# Side-chain replacements in a minibinder directed at a Bacillus cereus group alpha/beta hydrolase

The target was an alpha/beta hydrolase from the Bacillus cereus group, represented by a sequence that may be one domain of the protein. The site combined a largely hydrophobic strand with surrounding helices bearing both nonpolar and charged side chains.

Target sequence: MYELCNYLKLQKVVICGLSKGARVGIDFAIQYPSFVTSLIVVNAFPYLELEDRQERLKIYDLLSVNDNGKTWANTLLRAMGVEDNDAIVRGFHQSLQTINPMHIQRLFAELVDYDQRPYLSNIACPALIIRGENDYFVPEKYVREFEKHLRNVTFVELENSGHLPYLEQPTSFNVTVETFLNHALD

Starting 68-residue minibinder: DDDDIQYALIWIYDAHYDDDGEYLVLSVAVLIRYKDGRSLLFRGNIYIDDDGEFRFDDDDLRLVRVDD

The two are predicted to dock like this:
Amino acid sequence: MYELCNYLKLQKVVICGLSKGARVGIDFAIQYPSFVTSLIVVNAFPYLELEDRQERLKIYDLLSVNDNGKTWANTLLRAMGVEDNDAIVRGFHQSLQTINPMHIQRLFAELVDYDQRPYLSNIACPALIIRGENDYFVPEKYVREFEKHLRNVTFVELENSGHLPYLEQPTSFNVTVETFLNHALD
Amino acid sequence: DDDDIQYALIWIYDAHYDDDGEYLVLSVAVLIRYKDGRSLLFRGNIYIDDDGEFRFDDDDLRLVRVDD
């Protein structure tokens, strides 16, 4: 993160992240608050309870089916609420052709290993929390946890969107982000 | 030079391990918006090694779009 900002000669940034990318962005905002002027979180969670963590591991067990991850991918796309979007479905399957299944399981286990809730109050900048209405992979109750812990927070749920609202409803997503930034950067 | 930047936004939209499992690779887009309404869009990757160190390969960052 620092190297990218230095390369582009940026001293203050807005951080926006989707799901696992949001967890990284949130950690950066906690550790380097002087660099982050606003935080935008899309379909992410600050923690998962043990039961929900175990249920998600069952989805990743589908990677043991000998079909190059096809059954896992179709199950996940359905949970993400995007199974009817042909372009997203094709792009997701194409990306799986180069991915090691053990790396997918490892990444999930590491993402849920860390509870961010105790540190969210260290983020003083304005935060926008966006949830897609049809995202069943990241349940609303976990996205709402951000409202309980962030000091300056706006929550928005986007209609007709699942896990990837910037692809599913780009106009609505962009308007939401731009409206937030216009207020937050005043 | 020292242009009048309104904001710079780093969009982290994906993460995966590389082939060797050594680096966590973050897929990013960087939007630079200027006060006069111009914008630049870059795409690239940030790498995080197993020690938690952020790595950046400037060969992976490319200018994708310029808007007025």

All structures and binding effects described here were computed, and none was measured.

In the starting model, the binder's first strand paired with the target strand through backbone hydrogen bonds to Val14, Cys16 and Leu18. Its far end reached target Lys20 and the helix carrying His103 to Glu110, while other binder strands and loops covered the target's N-terminal helix. Each variant was made from, and compared with, the best design at that point, called the baseline.

## 1. Phe56→Met

The calculation was indifferent to Phe56→Met, and the starting design remained the baseline. In a binder loop, Phe56 had rested against target Glu3, Leu4 and Tyr7, with a backbone hydrogen bond to Glu3. Methionine kept only Leu4 and Tyr7, while binder Ile46 lost target Met1 and binder Leu61 lost target Leu8. A flexible nonpolar side chain apparently covered the helix adequately despite these losses.

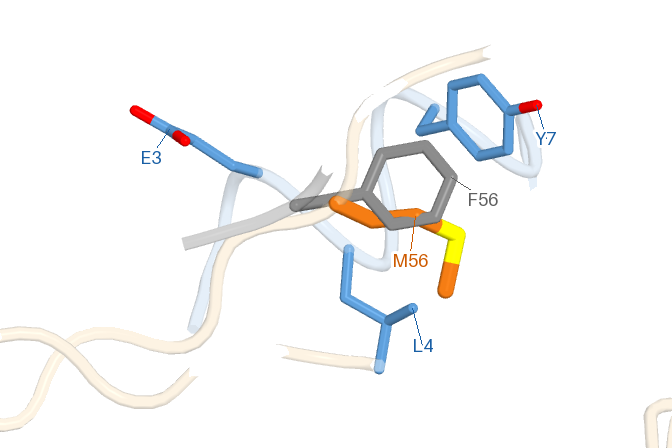
Phe56→Met, with the old side chain in gray, the new one in orange, and target Glu3, Leu4 and Tyr7 in blue. Throughout, dashed lines are the polar contacts of just the one model drawn; only those that persist from model to model count as bonds in the text.

## 2. Ala8→Asp/Tyr17→Ile

Ala8→Asp/Tyr17→Ile was strongly disfavored by the calculation. Asp8 preserved the first strand's pairing but placed a carboxylate against nonpolar target Leu10 and Val13. Binder Tyr17 had contacted target His103, Arg106 and Leu107 and hydrogen-bonded to Glu110, whereas isoleucine reached only His103. The salt bridge from binder Asp14 to target Lys20 also disappeared. Either charge burial or loss of the phenol could have been responsible.

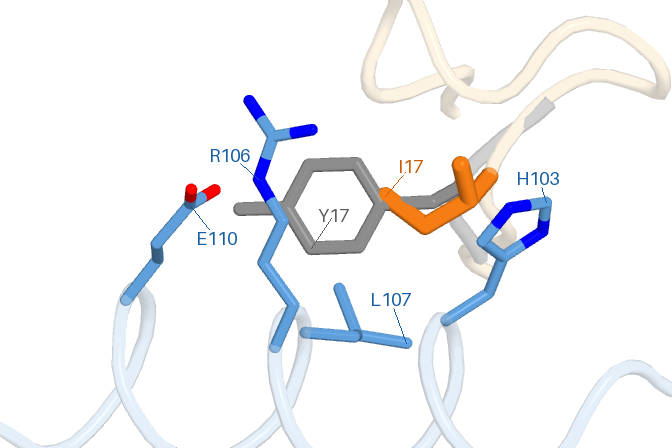
Tyr17→Ile beside target His103, Arg106, Leu107 and Glu110.

## 3. Ile32→Asp

The calculation heavily disfavored Ile32→Asp. This second-strand isoleucine had only grazed target Leu10, and the variant could not be placed reliably on the target, so its contacts were unknown. So slight an initial contact hardly explained the penalty. Aspartate, which is charged and forms strands poorly, may have disturbed the binder's own sheet.

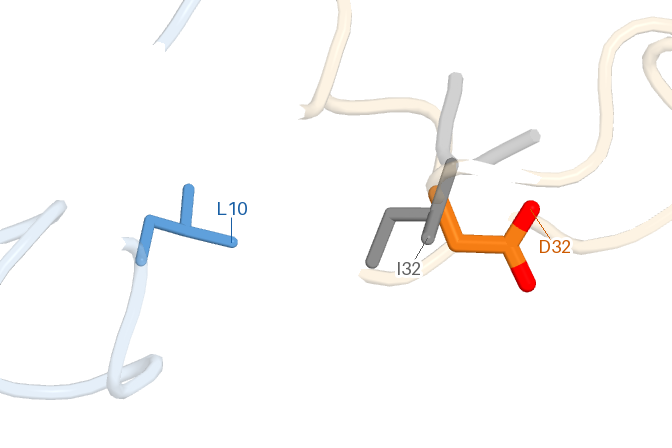
Ile32→Asp near target Leu10.

## 4. Tyr7→His/Tyr13→Gln

Tyr7→His/Tyr13→Gln was disfavored by a wide margin. On the first strand, binder Tyr7 had lain against target Leu181 and Leu185, but the smaller, more polar histidine merely brushed Leu185. Position 13 stayed in marginal contact with target Leu18, and binder Ala15 lost its packing against target Lys20. Reduced cover of the two leucines was a plausible cause, although the replacements were not separated.

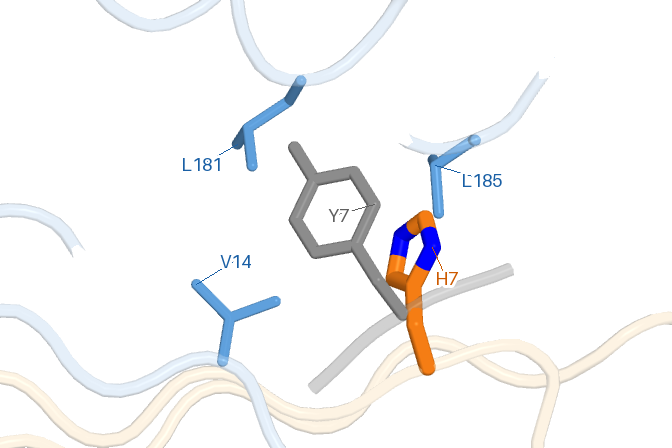
Tyr7→His with target Val14, Leu181 and Leu185.

## 5. Asp58→Pro

Asp58→Pro was favored by the calculation and entered the baseline. Both side chains at this loop position lay against target Tyr7, and binder Ile32 now made fuller contact with target Leu10. Proline may have offered the aromatic ring a better nonpolar partner than a carboxylate did, while also restricting the loop's motion.

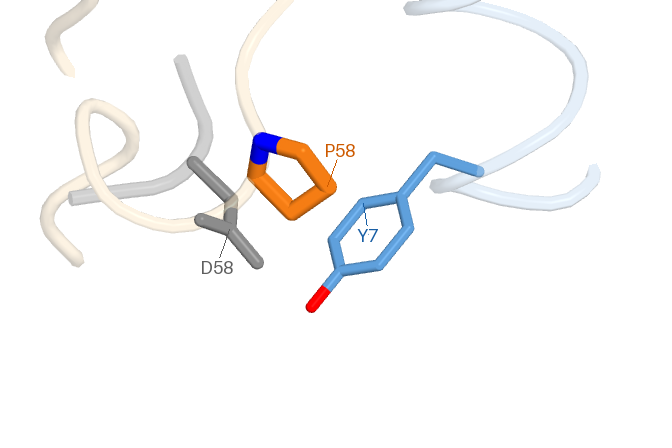
Asp58→Pro next to target Tyr7.

## 6. Tyr17→Glu/Phe56→Tyr

Against the new baseline, Tyr17→Glu/Phe56→Tyr was strongly disfavored. Glu17 formed a salt bridge with target Arg106 but brought negative charge close to Glu110, the tyrosine's former hydrogen-bond partner. Binder Asp18 and Gly21 lost their backbone hydrogen bonds to that helix. Tyr56 retained target Leu4 and Tyr7 but not Glu3. Repulsion may have outweighed the new salt bridge, though the loop replacement could also have contributed.

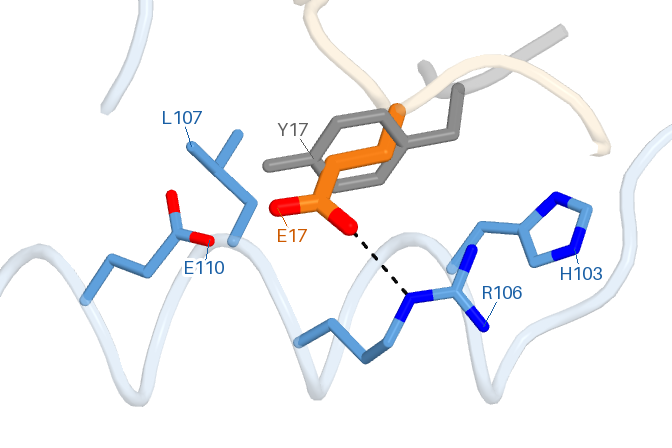
Tyr17→Glu among target His103, Arg106, Leu107 and Glu110.

## 7. Tyr13→Phe/Pro58→Phe

The calculation disfavored Tyr13→Phe/Pro58→Phe. Position 13 still only skimmed target Leu18. Phe58 reached target Leu4 as well as Tyr7, but binder Val30 and Phe42 lost target Leu8, and binder Phe56 lost its backbone hydrogen bond to Glu3. The larger ring, or the loss of proline's rigidity, may have bought one local contact at its neighbors' expense.

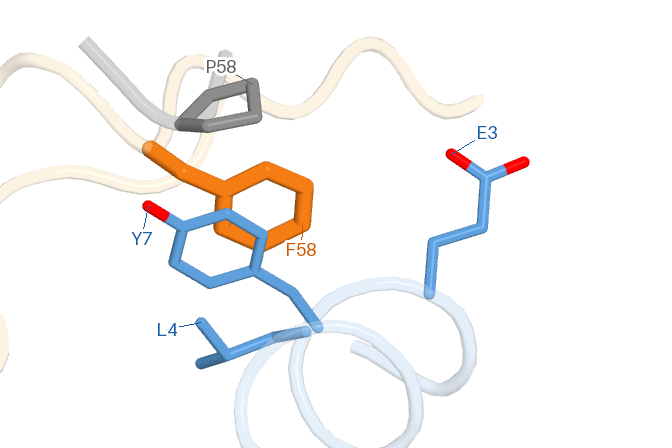
Pro58→Phe with target Glu3, Leu4 and Tyr7.

## 8. Trp11→Tyr/Ile46→Val

Trp11→Tyr/Ile46→Val was favored, and both replacements were carried forward with Pro58. On the first strand, Tyr11 kept the tryptophan's contacts with target Cys16, Gly17, Leu18 and Tyr166 but no longer reached Val42. On the third strand, Val46 kept target Leu4 and gave up Met1. These losses did not explain the gain. Smaller side chains may have fitted more easily, but neither could be credited alone.

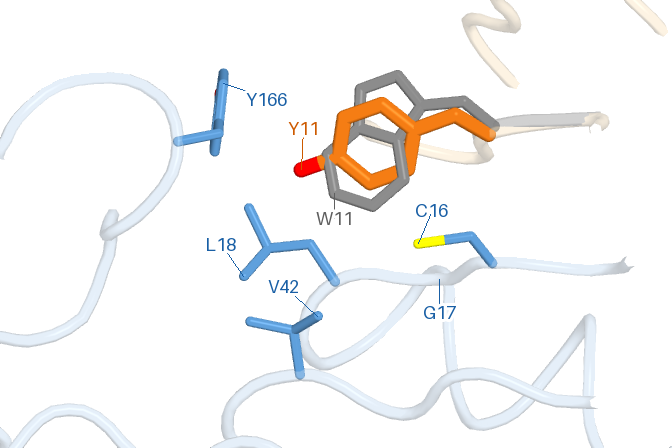
Trp11→Tyr with target Cys16, Gly17, Leu18, Val42 and Tyr166.

## 9. Asp20→Ser

Asp20→Ser was neither favored nor disfavored and was not retained. Both residues made only glancing contact with target His103, suggesting that the charge at this peripheral loop position mattered little.

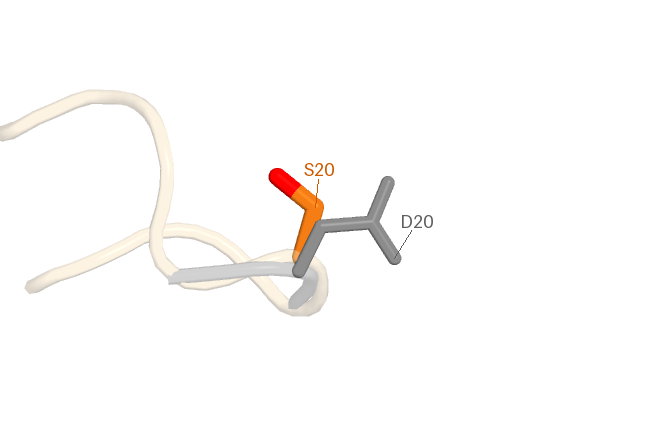
Asp20→Ser, with no target residue near enough to be drawn.

## 10. Tyr11→Phe/Leu61→Ser

The calculation strongly disfavored Tyr11→Phe/Leu61→Ser. Phe11 contacted the same target residues as tyrosine. By contrast, the binder's loop residue Leu61 had nestled against target Leu4, Tyr7 and Leu8, and serine made no lasting contact. Binder Val30 and Ile32 also lost target Leu8 and Leu10, respectively. The contacts pointed to position 61, although this pair alone could not establish that.

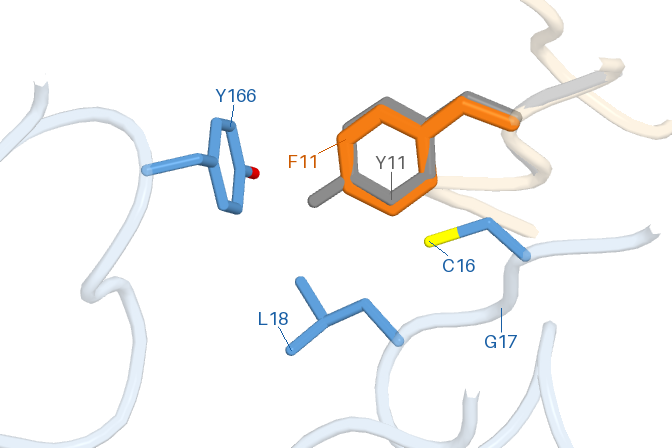
Tyr11→Phe beside target Cys16, Gly17, Leu18 and Tyr166.

## 11. Tyr17→Gln/Val30→Tyr

Tyr17→Gln/Val30→Tyr proved heavily disfavored. Glutamine hydrogen-bonded to target Arg106 but gave up the ring's broad packing along the helix and its bond to Glu110. On the second strand, Tyr30 met target Leu4 instead of Leu8, while binder Ile32 and Phe42 lost target Leu10 and Leu8. Two separate patches were thus disturbed, and the penalty could not be divided between them.

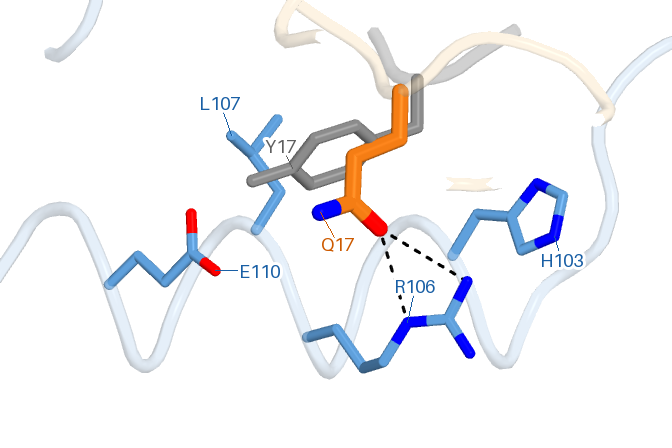
Tyr17→Gln facing target His103, Arg106, Leu107 and Glu110.

## 12. Val66→Ala

Val66→Ala made no appreciable difference to the calculation, so valine was kept. Neither side chain on the binder's fifth strand contacted the target persistently, consistent with a position outside the interface.

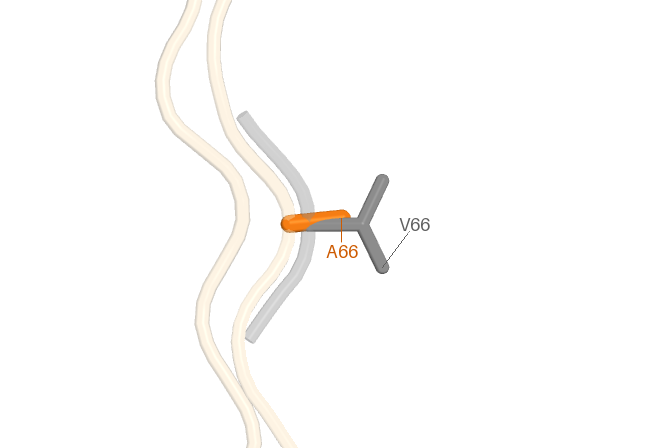
Val66→Ala, with no target residue within drawing distance.

## 13. Gln6→Arg

Gln6→Arg came out roughly level with the baseline and was not adopted. Early in the first strand, glutamine had lightly touched target Asn182 and Leu185. Arginine lay against Leu185 and formed a salt bridge with target Asp186. An ion pair at the rim may have repaid little more than the cost of desolvating and ordering a long side chain.

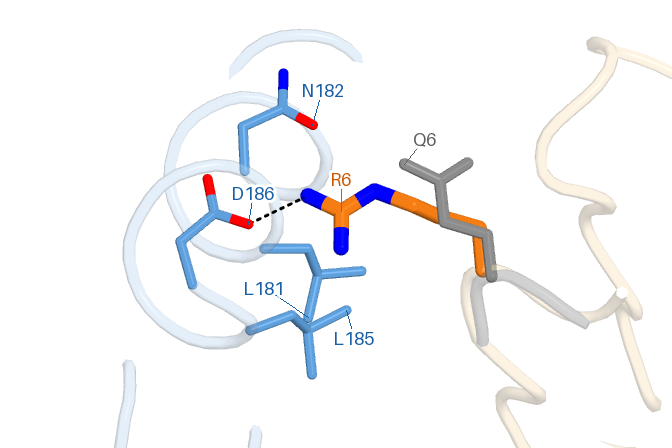
Gln6→Arg near target Leu181, Asn182, Leu185 and Asp186.

## 14. Val30→Leu

Val30→Leu was strongly disfavored by the calculation. Leucine still contacted target Leu8, but binder Ile32, Phe42 and Val46 lost target Leu10, Leu8 and Leu4, respectively. The longer side chain may have wedged apart surfaces that compact, beta-branched valine allowed to meet. The similar losses around the bulkier Tyr30 in variant 11 were consistent with that reading.

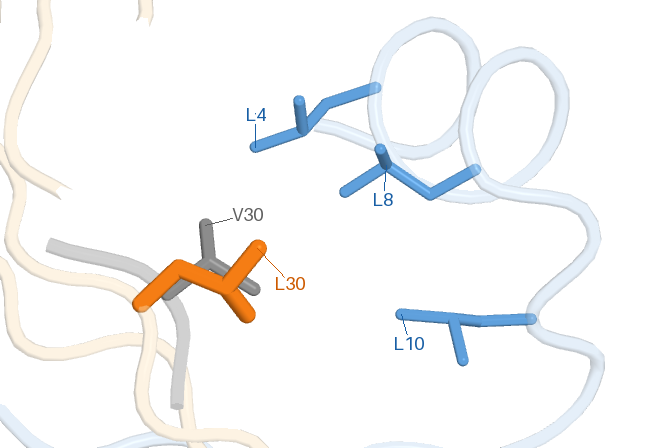
Val30→Leu with target Leu4, Leu8 and Leu10.

## 15. Asp14→Lys/Phe56→Ile

The calculation disfavored Asp14→Lys/Phe56→Ile by a large margin. Reversing the first-strand charge removed the salt bridge to target Lys20 and left Lys14 just brushing target Ser95. Binder Ala15 also lost its packing against Lys20. Ile56 still contacted target Glu3, Leu4 and Tyr7 but lacked the backbone hydrogen bond. Since Met56 had lost that bond without penalty, charge reversal seemed the likelier cause, though isoleucine's shape could also have mattered.

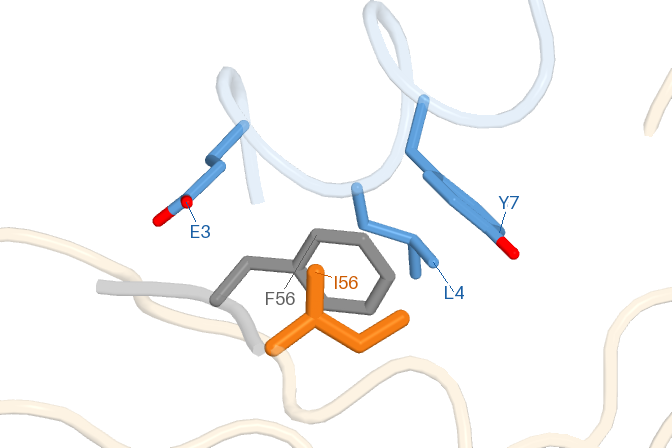
Phe56→Ile beside target Glu3, Leu4 and Tyr7.

## 16. Ala15→Gln/Asp19→Glu

Ala15→Gln/Asp19→Glu was disfavored. From the first strand, Gln15 extended to target Leu107 and Leu111 but lost alanine's backbone hydrogen bond to Lys20. Binder Asp14 lost its salt bridge, Asp18 its backbone bond to target His103, and Leu24 its contact with target Leu107. Loop position 19 remained peripheral. Glutamine may have crowded out existing interactions, although its effect was not isolated.

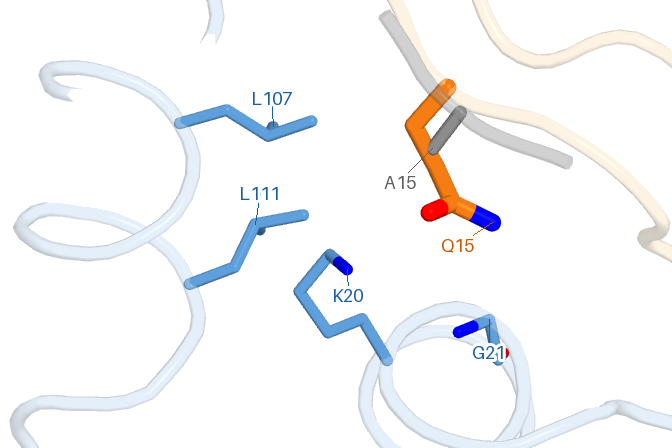
Ala15→Gln with target Lys20, Gly21, Leu107 and Leu111.

## 17. Phe54→Ile

The calculation disfavored Phe54→Ile. On the fourth strand, phenylalanine had spanned target Met1, Val24 and Phe28, whereas isoleucine reached only Met1. Hydrophobicity alone appeared insufficient here, probably because the ring's reach was needed to bridge these residues.

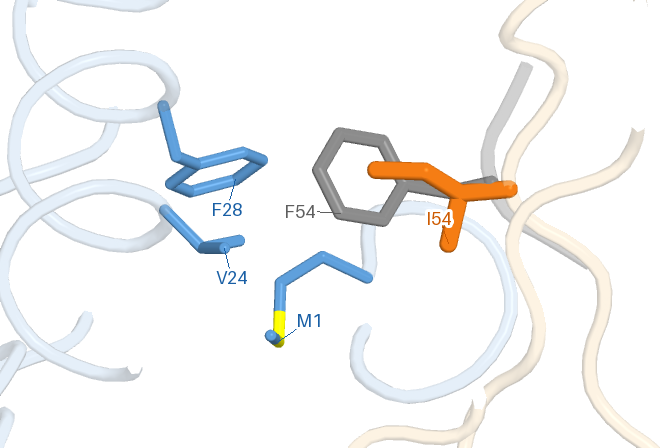
Phe54→Ile with target Met1, Val24 and Phe28.

## 18. Leu61→Ser

Leu61→Ser on its own was strongly disfavored. The loop position again lost target Leu4, Tyr7 and Leu8, and binder Tyr11 lost target Gly17. A small polar side chain presumably left the helix's hydrophobic face uncovered. This replacement was therefore sufficient for a penalty like that of variant 10, leaving the effect of Tyr11→Phe unresolved.

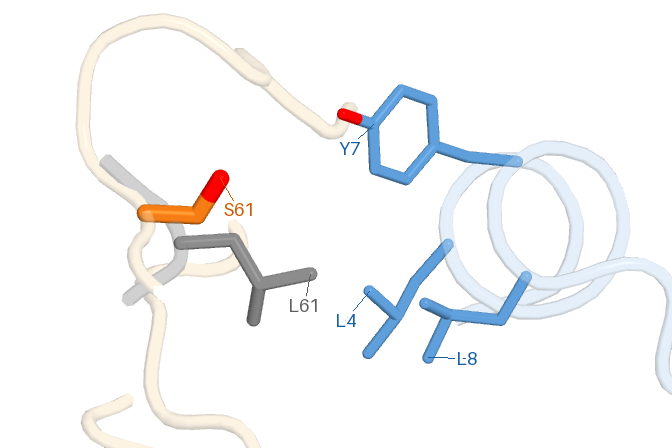
Leu61→Ser opposite target Leu4, Tyr7 and Leu8.

## The resulting design and the preferences of the site

The best design overall was variant 8, which carried Trp11→Tyr/Ile46→Val/Asp58→Pro. The calculation favored it over the start, and its interface was predicted with confidence.

Final sequence: DDDDIQYALIYIYDAHYDDDGEYLVLSVAVLIRYKDGRSLLFRGNVYIDDDGEFRFDPDDLRLVRVDD

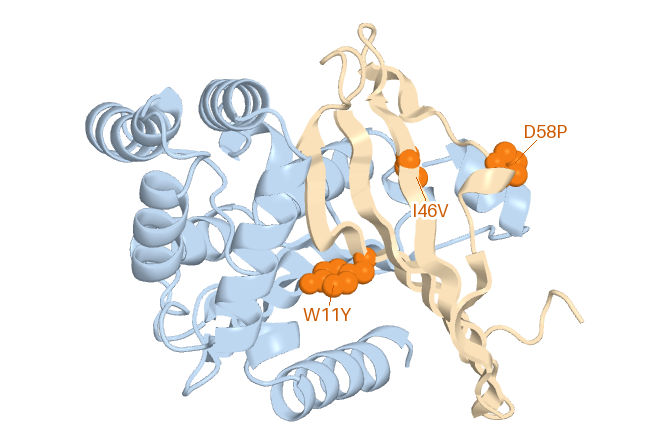
The whole final complex, with the target in pale blue, the binder in pale orange, and side chains that differ from the start as orange spheres.

The predictions favored a binder whose first strand paired with the target through the backbone of positions 8, 10 and 12, with nonpolar packing around it. Single replacements supported a substantial hydrophobic residue at binder position 61, an aromatic ring at 54, compact valine at 30, isoleucine over aspartate at 32, and proline over aspartate at 58. Position 56 accepted phenylalanine or methionine, and Tyr11 and Val46 were favored together.

Paired replacements suggested, less firmly, keeping binder Tyr7 against target Leu181 and Leu185, an acid at 14 and a small residue at 15 beside target Lys20, and tyrosine at 17 to combine helix packing with a hydrogen bond to target Glu110. The changes tried at binder positions 6, 20 and 66 offered little. Overall, the predictions favored close fit over added bulk, and disfavored designs that put polar groups into hydrophobic patches, brought like charges together, or gained a contact by displacing those around it.